Q: The target is a ChrR-like cupin domain-containing protein from Actinomycetes, possibly a single domain of it: MKEEREFFPTGDIAWEVVEGIEQRVLSIDNADGTLTRLARWPAGTTSGVDVIQHDYVEEVYLFEGELTDLTLEQTFHPGDYACRPPGMPHGPYTTVNGCLMLEIRYSAR

The starting design is a 74-residue minibinder: QKSPIEEAVEVLEEYLEKNPNLSAKSYGILATVFKGLANQTDDPETRKKAEELEQKALEKLAKKKEEDARQKNQ

Computed backbone of the complex, before any changes:
């Protein structure tokens, strides 16, 4: 289960590099890997050439910058939100100026 | 030691090769992206490659617009 933690400045958590992007893990359930993180894509980041799929539910809120989905032919902006059930194809993505997102991942049922 | 921008240019070049018949809108988006990447990098070789890919995307955009116009008239 996730540890109990009241409000704290997320800036106290160092950025760590994972697969070419930066993250701050805000909370994690050690038993099943359910997590909430901040994800920061540096300027000039691209996710790859293929659409993405994964087996967990992912919710995303875009706080800063912009993110372009090459398949949907759309650029997303701060305030935009996505909910991705397991197996949903999405992306690939690119960002020219970089972006900052809150991501919440958990297992379906 | 590739920068994120150099890597992005290479990945998006591969994306163009893998997808030779994108929509006009997609080619316009890619041209804008390559222009942005060219402006972000300090590396002259990466800038030149991004600018060449921008021009390639613009050429494909123009060709696709002609195709769409012909199909609309049929």
């Amino acid at each position: 289960m996730k540890e109990e933690r009241e409000f704290f400045p997320t800036g106290d958590i160092a950025w760590e590099v994972v697969e070419g992007i930066e993250q701050r893990v805000l909370s994690i359930d050690n038993a099943d890997g359910t997590l909430t993180r901040l994800a920061r894509w540096p300027a000039g980041t691209t996710s790859g050439v293929d659409v993405i799929q994964h087996d967990y539910v992912e919710e995303v809120y875009l706080f800063e910058g912009e993110l372009t989905d090459l398949t949907l032919e759309q650029t997303f902006h701060p305030g935009d939100y996505a909910c991705r059930p397991p197996g949903m194809p999405h992306g690939p993505y690119t960002t020219v100026n970089g972006c900052l997102m809150l991501e919440i991942r958990y297992s379906a049922r | 030691q590739k920068s994120p921008i150099e890597e992005a240019v290479e990945v998006l070049e591969e994306y163009l090769e893998k997808n030779p018949n994108l929509s006009a809108k997609s080619y316009g988006i890619l041209a804008t992206v390559f222009k942005g990447l060219a402006n972000q990098t300090d590396d002259p070789e990466t800038r030149k490659k991004a600018e060449e890919l921008e021009q390639k995307a613009l050429e494909k955009l123009a060709k696709k617009k002609e195709e769409d116009a012909r199909q609309k008239n049929q």

Where do they meet?

A: Every structure and binding outcome here comes from computation rather than experiment. The binder lays two helices across the target's strands and loops. Helix 1 covers target T46, G48, V49, L70 and P92 and forms a salt bridge with D50. The binder's connecting loop and early helix 2 hydrogen-bond to target E73, and helix 2 continues over target T94, G44, V96 and N97.

Q: Each step is compared with the baseline, the best design so far. What does E14I do in the binder's helix 1?

A: It is predicted to be harmless, but brings no gain and is not kept. Glutamate and isoleucine both rest against target V49, suggesting that this contact needs no charge.

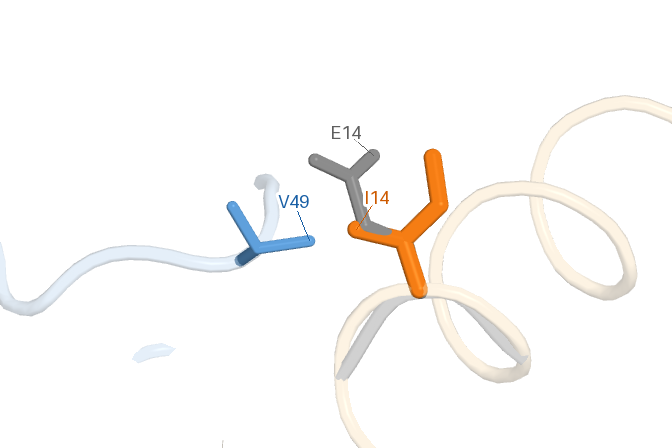
E14I beside target V49, with the old side chain gray, the new one orange and target residues blue. Here and below, any dashes link polar atoms that lie close in one sampled model; the text follows the consensus of the predictions, so the two can differ.

Q: What about A8L with E14V, both in helix 1?

A: Computed binding goes down sharply. Binder A8 originally grazes target G44 and T46, and E14 touches target V49, but the variant cannot be placed reliably. Leucine may be too bulky so near the target strand, though neither mutation is tested alone.

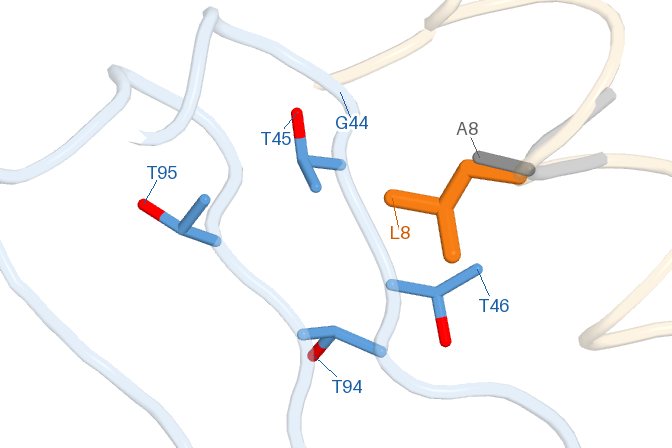
A8L with target G44, T45, T46, T94 and T95.

Q: And P4I with L12K, in the same helix?

A: The pair is expected to hurt badly. In the baseline, binder P4 skims target A43 and G44, while L12 leans on target T46. No dependable binding arrangement emerges afterward. Putting a charge into a nonpolar contact could be costly, but so could replacing the proline.

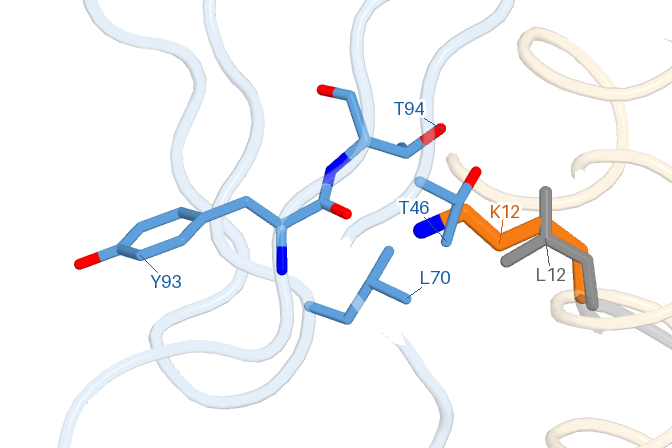
L12K, overlaid on the baseline pose, with target T46, L70, Y93 and T94.

Q: How do L30K and Q40L fare in helix 2?

A: They are predicted to diminish binding greatly. Binder L30 lies just within reach of target L70, and Q40 hydrogen-bonds to target N97 and the V96 backbone. Leucine cannot make those bonds, and lysine brings charge near a hydrophobic residue. With the variant's placement uncertain, the cause stays open.

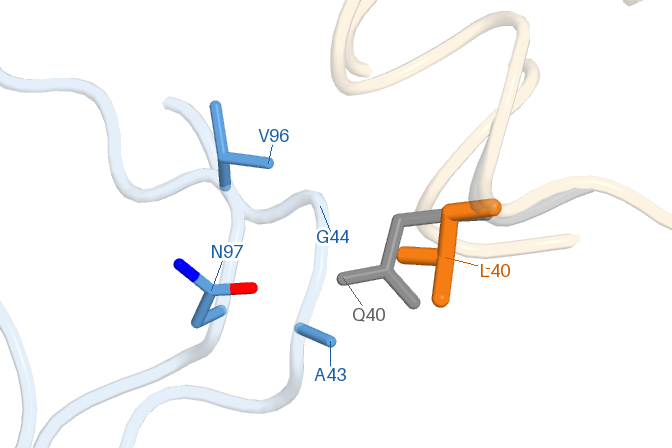
Q40L, overlaid on the baseline pose, with target A43, G44, V96 and N97.

Q: What happens with K18M in helix 1 and L37Y in helix 2?

A: Computed binding stays about level, so the starting design remains the baseline. Methionine keeps lysine's contact with target V49 but loses the D50 salt bridge. Tyrosine retains leucine's contact with target G44, reaches V96, and hydrogen-bonds to T94 and the T95 backbone. Loss and gain may cancel, or both may matter little.

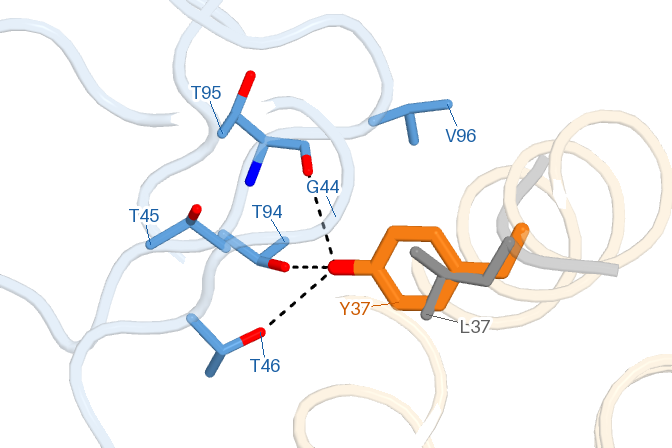
L37Y among target G44, T94, T95 and V96.

Q: What about I5P with K18R, in helix 1?

A: This step is predicted to boost binding, and both mutations enter the baseline. Proline, like isoleucine, only brushes target A43 and G44. Arginine preserves the contact with target V49 and the salt bridge to D50. Nearby, binder P4 gains contact with target P42. Proline often suits a helix's first turn and might adjust that end, but neither mutation can be credited separately.

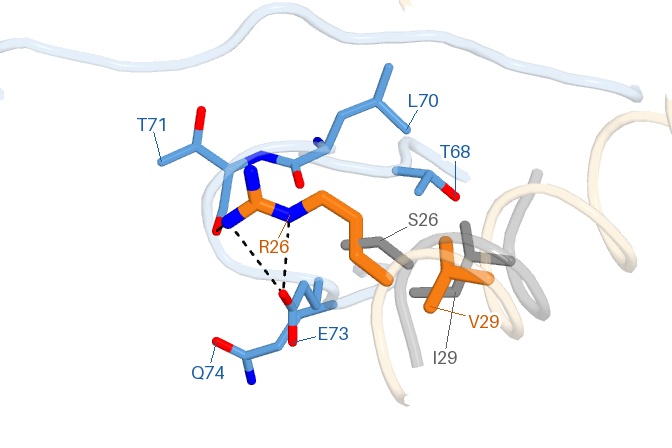
S26R and I29V with target T68, L70, T71, E73 and Q74.

Q: That pairing follows another step, S26R with I29V in helix 2, made on the starting design. How does that one compare?

A: It is predicted to be very harmful and is not carried forward. Binder S26 hydrogen-bonds to target E73, and both S26 and I29 sit against that glutamate. The variant has no trustworthy placement. Arginine may not fit where serine does, despite its complementary charge, and the shorter valine may lose contact. The baseline going forward carries just I5P and K18R.

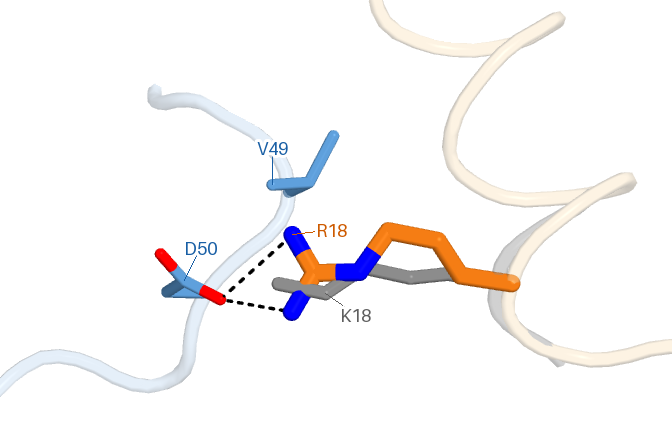
K18R beside target V49 and D50.

Q: Does Q40N change anything in helix 2?

A: Predicted binding hardly moves, and glutamine stays. The shorter asparagine keeps the hydrogen bond to the target's V96 backbone but gives up packing against V96 and the bond to N97. Meanwhile, binder P4 picks up target G44. The N97 bond therefore looks dispensable.

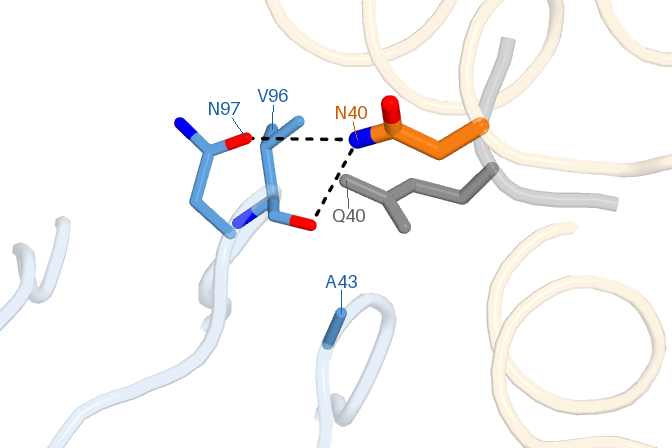
Q40N with target A43, V96 and N97.

Q: And V11T in helix 1 together with Q40I?

A: Computed binding goes up, making this the new baseline. Threonine retains valine's contacts with target T46 and G48 but not V49. Isoleucine gives up glutamine's hydrogen bonds, stays against target V96 and adds A43. A hydrophobic side chain plausibly suits those nonpolar neighbours, although V11T may contribute too.

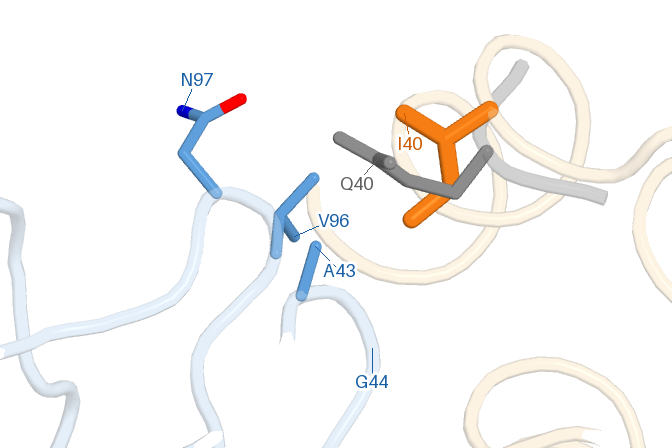
Q40I with target A43, G44, V96 and N97.

Q: What does Y15R do in helix 1?

A: It is expected to hurt, so tyrosine stays. The ring spans target V49, L70 and P92, whereas arginine reaches only L70, adding a hydrogen bond to its backbone. Elsewhere, binder A8 and T11 gain packing contacts while L12, R18 and S26 lose theirs. This hydrophobic patch seems better served by a broad ring than a flexible, charged chain.

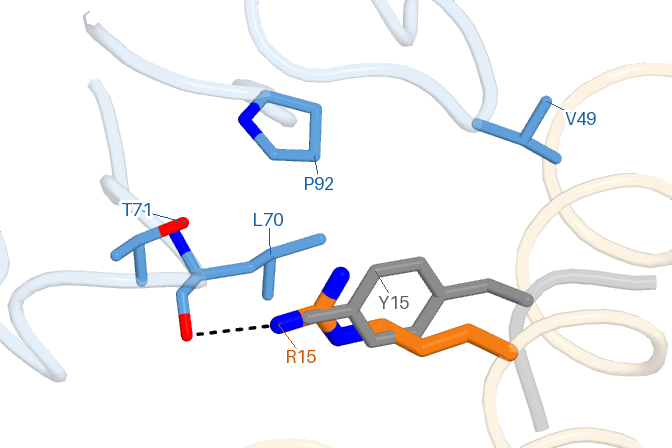
Y15R with target V49, L70, T71 and P92.

Q: How about R18I in helix 1 with G36Y in helix 2?

A: Together they are predicted to diminish binding severely. Isoleucine still touches target V49 but cannot form the D50 salt bridge. Tyrosine presses against target V96, which glycine scarcely reached, and binder I40 loses its contact there. The ring may be displacing I40, though this step cannot separate that from the change at position 18.

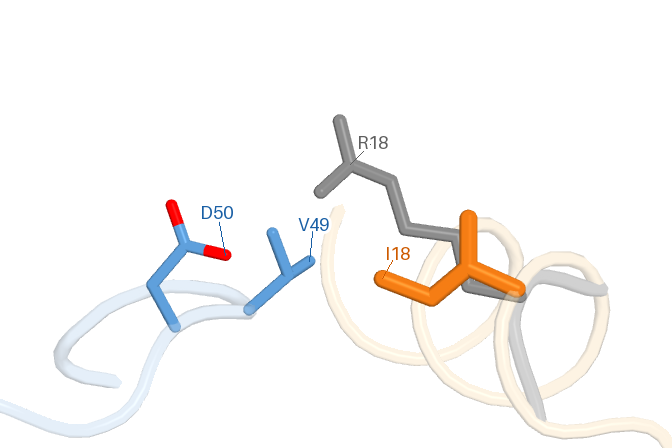
R18I beside target V49 and D50.

Q: What comes of A8S in helix 1?

A: It is predicted to be helpful and joins the baseline. Where alanine made only glancing contact, serine hydrogen-bonds to the backbone of target G44 and T46 and to the T46 side chain. This mutation stands alone, so the gain belongs to it. A small hydroxyl apparently satisfies the strand's polar groups without crowding them.

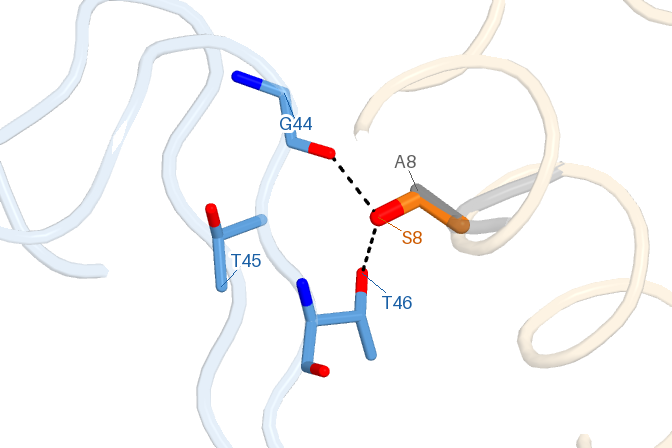
A8S with target G44, T45 and T46.

Q: And S26K in helix 2?

A: Computed binding goes down steeply. Lysine replaces serine's hydrogen bond to target E73 with packing and a salt bridge, but binder S8 loses its bonds to the backbone of target G44 and T46. Accommodating the longer side chain may shift the binder, so an attractive local charge pair could carry a distant cost.

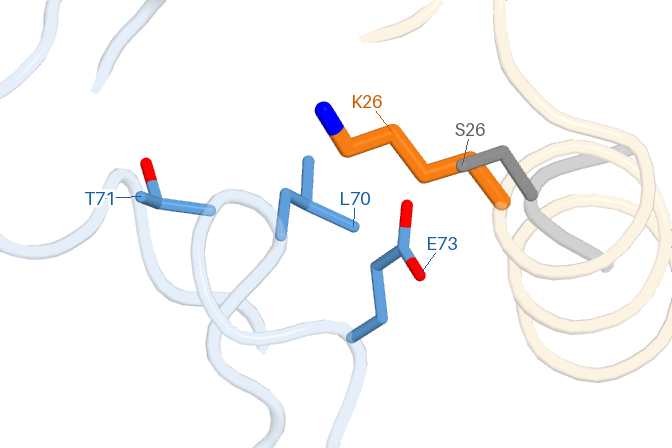
S26K with target L70, T71 and E73.

Q: What about E14W in helix 1 with V33R in helix 2?

A: This combination is expected to hurt greatly. Binder E14 and V33 lie against target V49 and T94 respectively, but the variant has no reliable bound arrangement. Arginine may overfill valine's space, or tryptophan may be too large; the contacts cannot settle it.

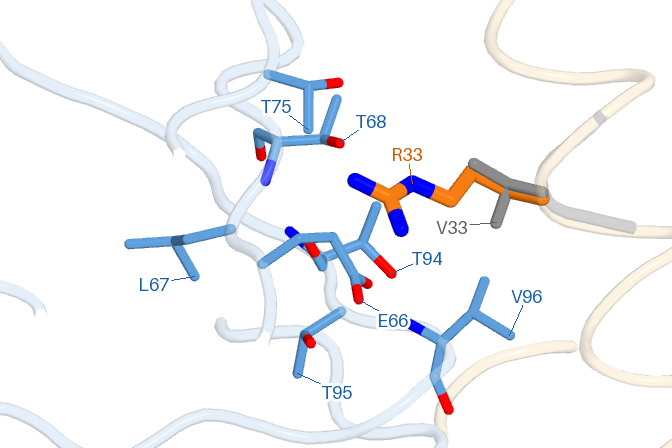
V33R, overlaid on the baseline pose, with target residues including E66, T68, T94 and V96.

Q: How does R18Q fare on its own?

A: It is predicted to be harmless, with no advantage, so arginine stays. Glutamine keeps the contact with target V49 and drops the D50 salt bridge. That suggests the bridge contributes little, and that its loss alone does not explain the result for R18I with G36Y.

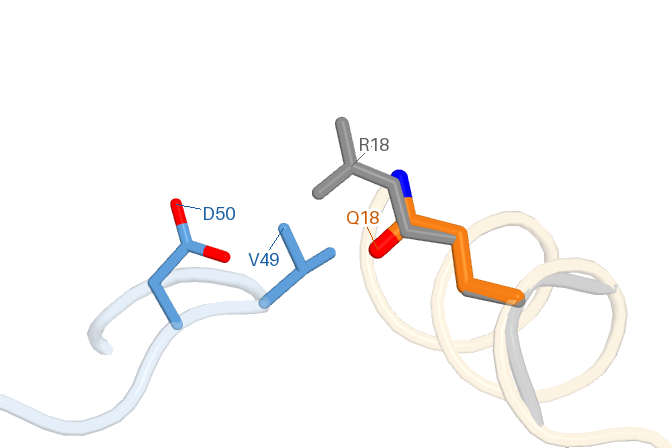
R18Q beside target V49 and D50.

Q: And E14D in helix 1?

A: Computed binding is essentially unchanged, and the baseline stands. Aspartate touches target V49 just as glutamate and isoleucine do, consistent with a fairly tolerant position.

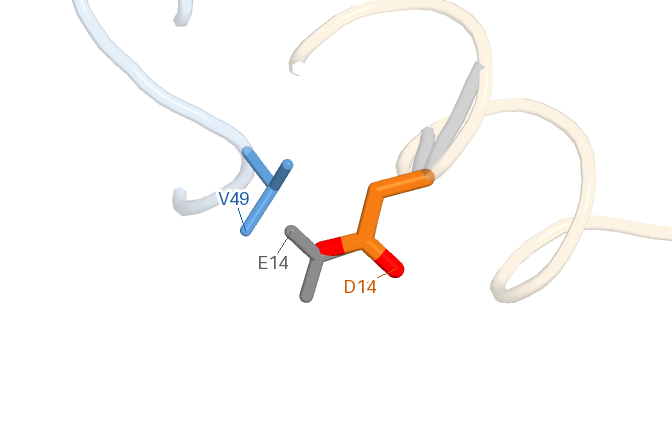
E14D beside target V49.

Q: Which design comes out best overall?

A: The one carrying I5P, A8S, V11T, K18R and Q40I, with a confidently modelled interface and far better predicted binding than the start: QKSPPEESVETLEEYLERNPNLSAKSYGILATVFKGLANITDDPETRKKAEELEQKALEKLAKKKEEDARQKNQ

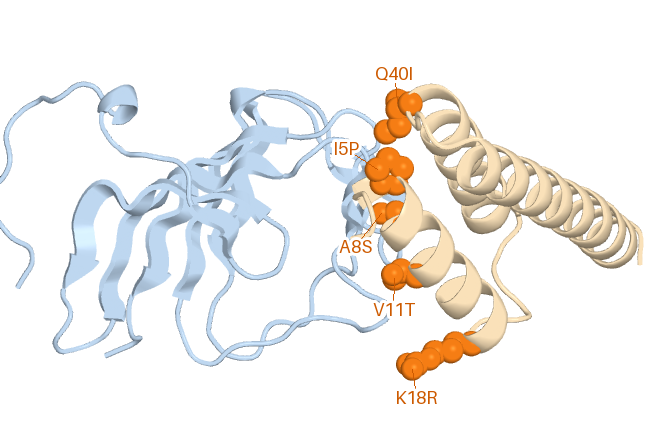
The whole final complex, with the target pale blue, the binder pale orange and side chains that differ from the start as orange spheres.

Q: What does this target want from a binder?

A: In helix 1, the predictions favor a small hydrogen-bonding serine at position 8, facing target G44 and T46, and an aromatic tyrosine at 15, covering target V49, L70 and P92. Binder T11 and L12 fill in around target T46, and binder P4 meets target P42. Positions 14 and 18 touch target V49 but appear not to need their charges.

In helix 2, they favor a small serine at 26, which joins binder S23, K25 and I29 around target E73. Hydrophobic V33, L37 and I40 then cover target T94, G44, A43 and V96, though support for those choices comes only from paired mutations.

The predictions argue against long, positive side chains at binder positions 15 and 26. More tentatively, they discourage bulk at 8 or 36 and positive charge at 12, 30 or 33. At this site, they favor close fit over an added salt bridge.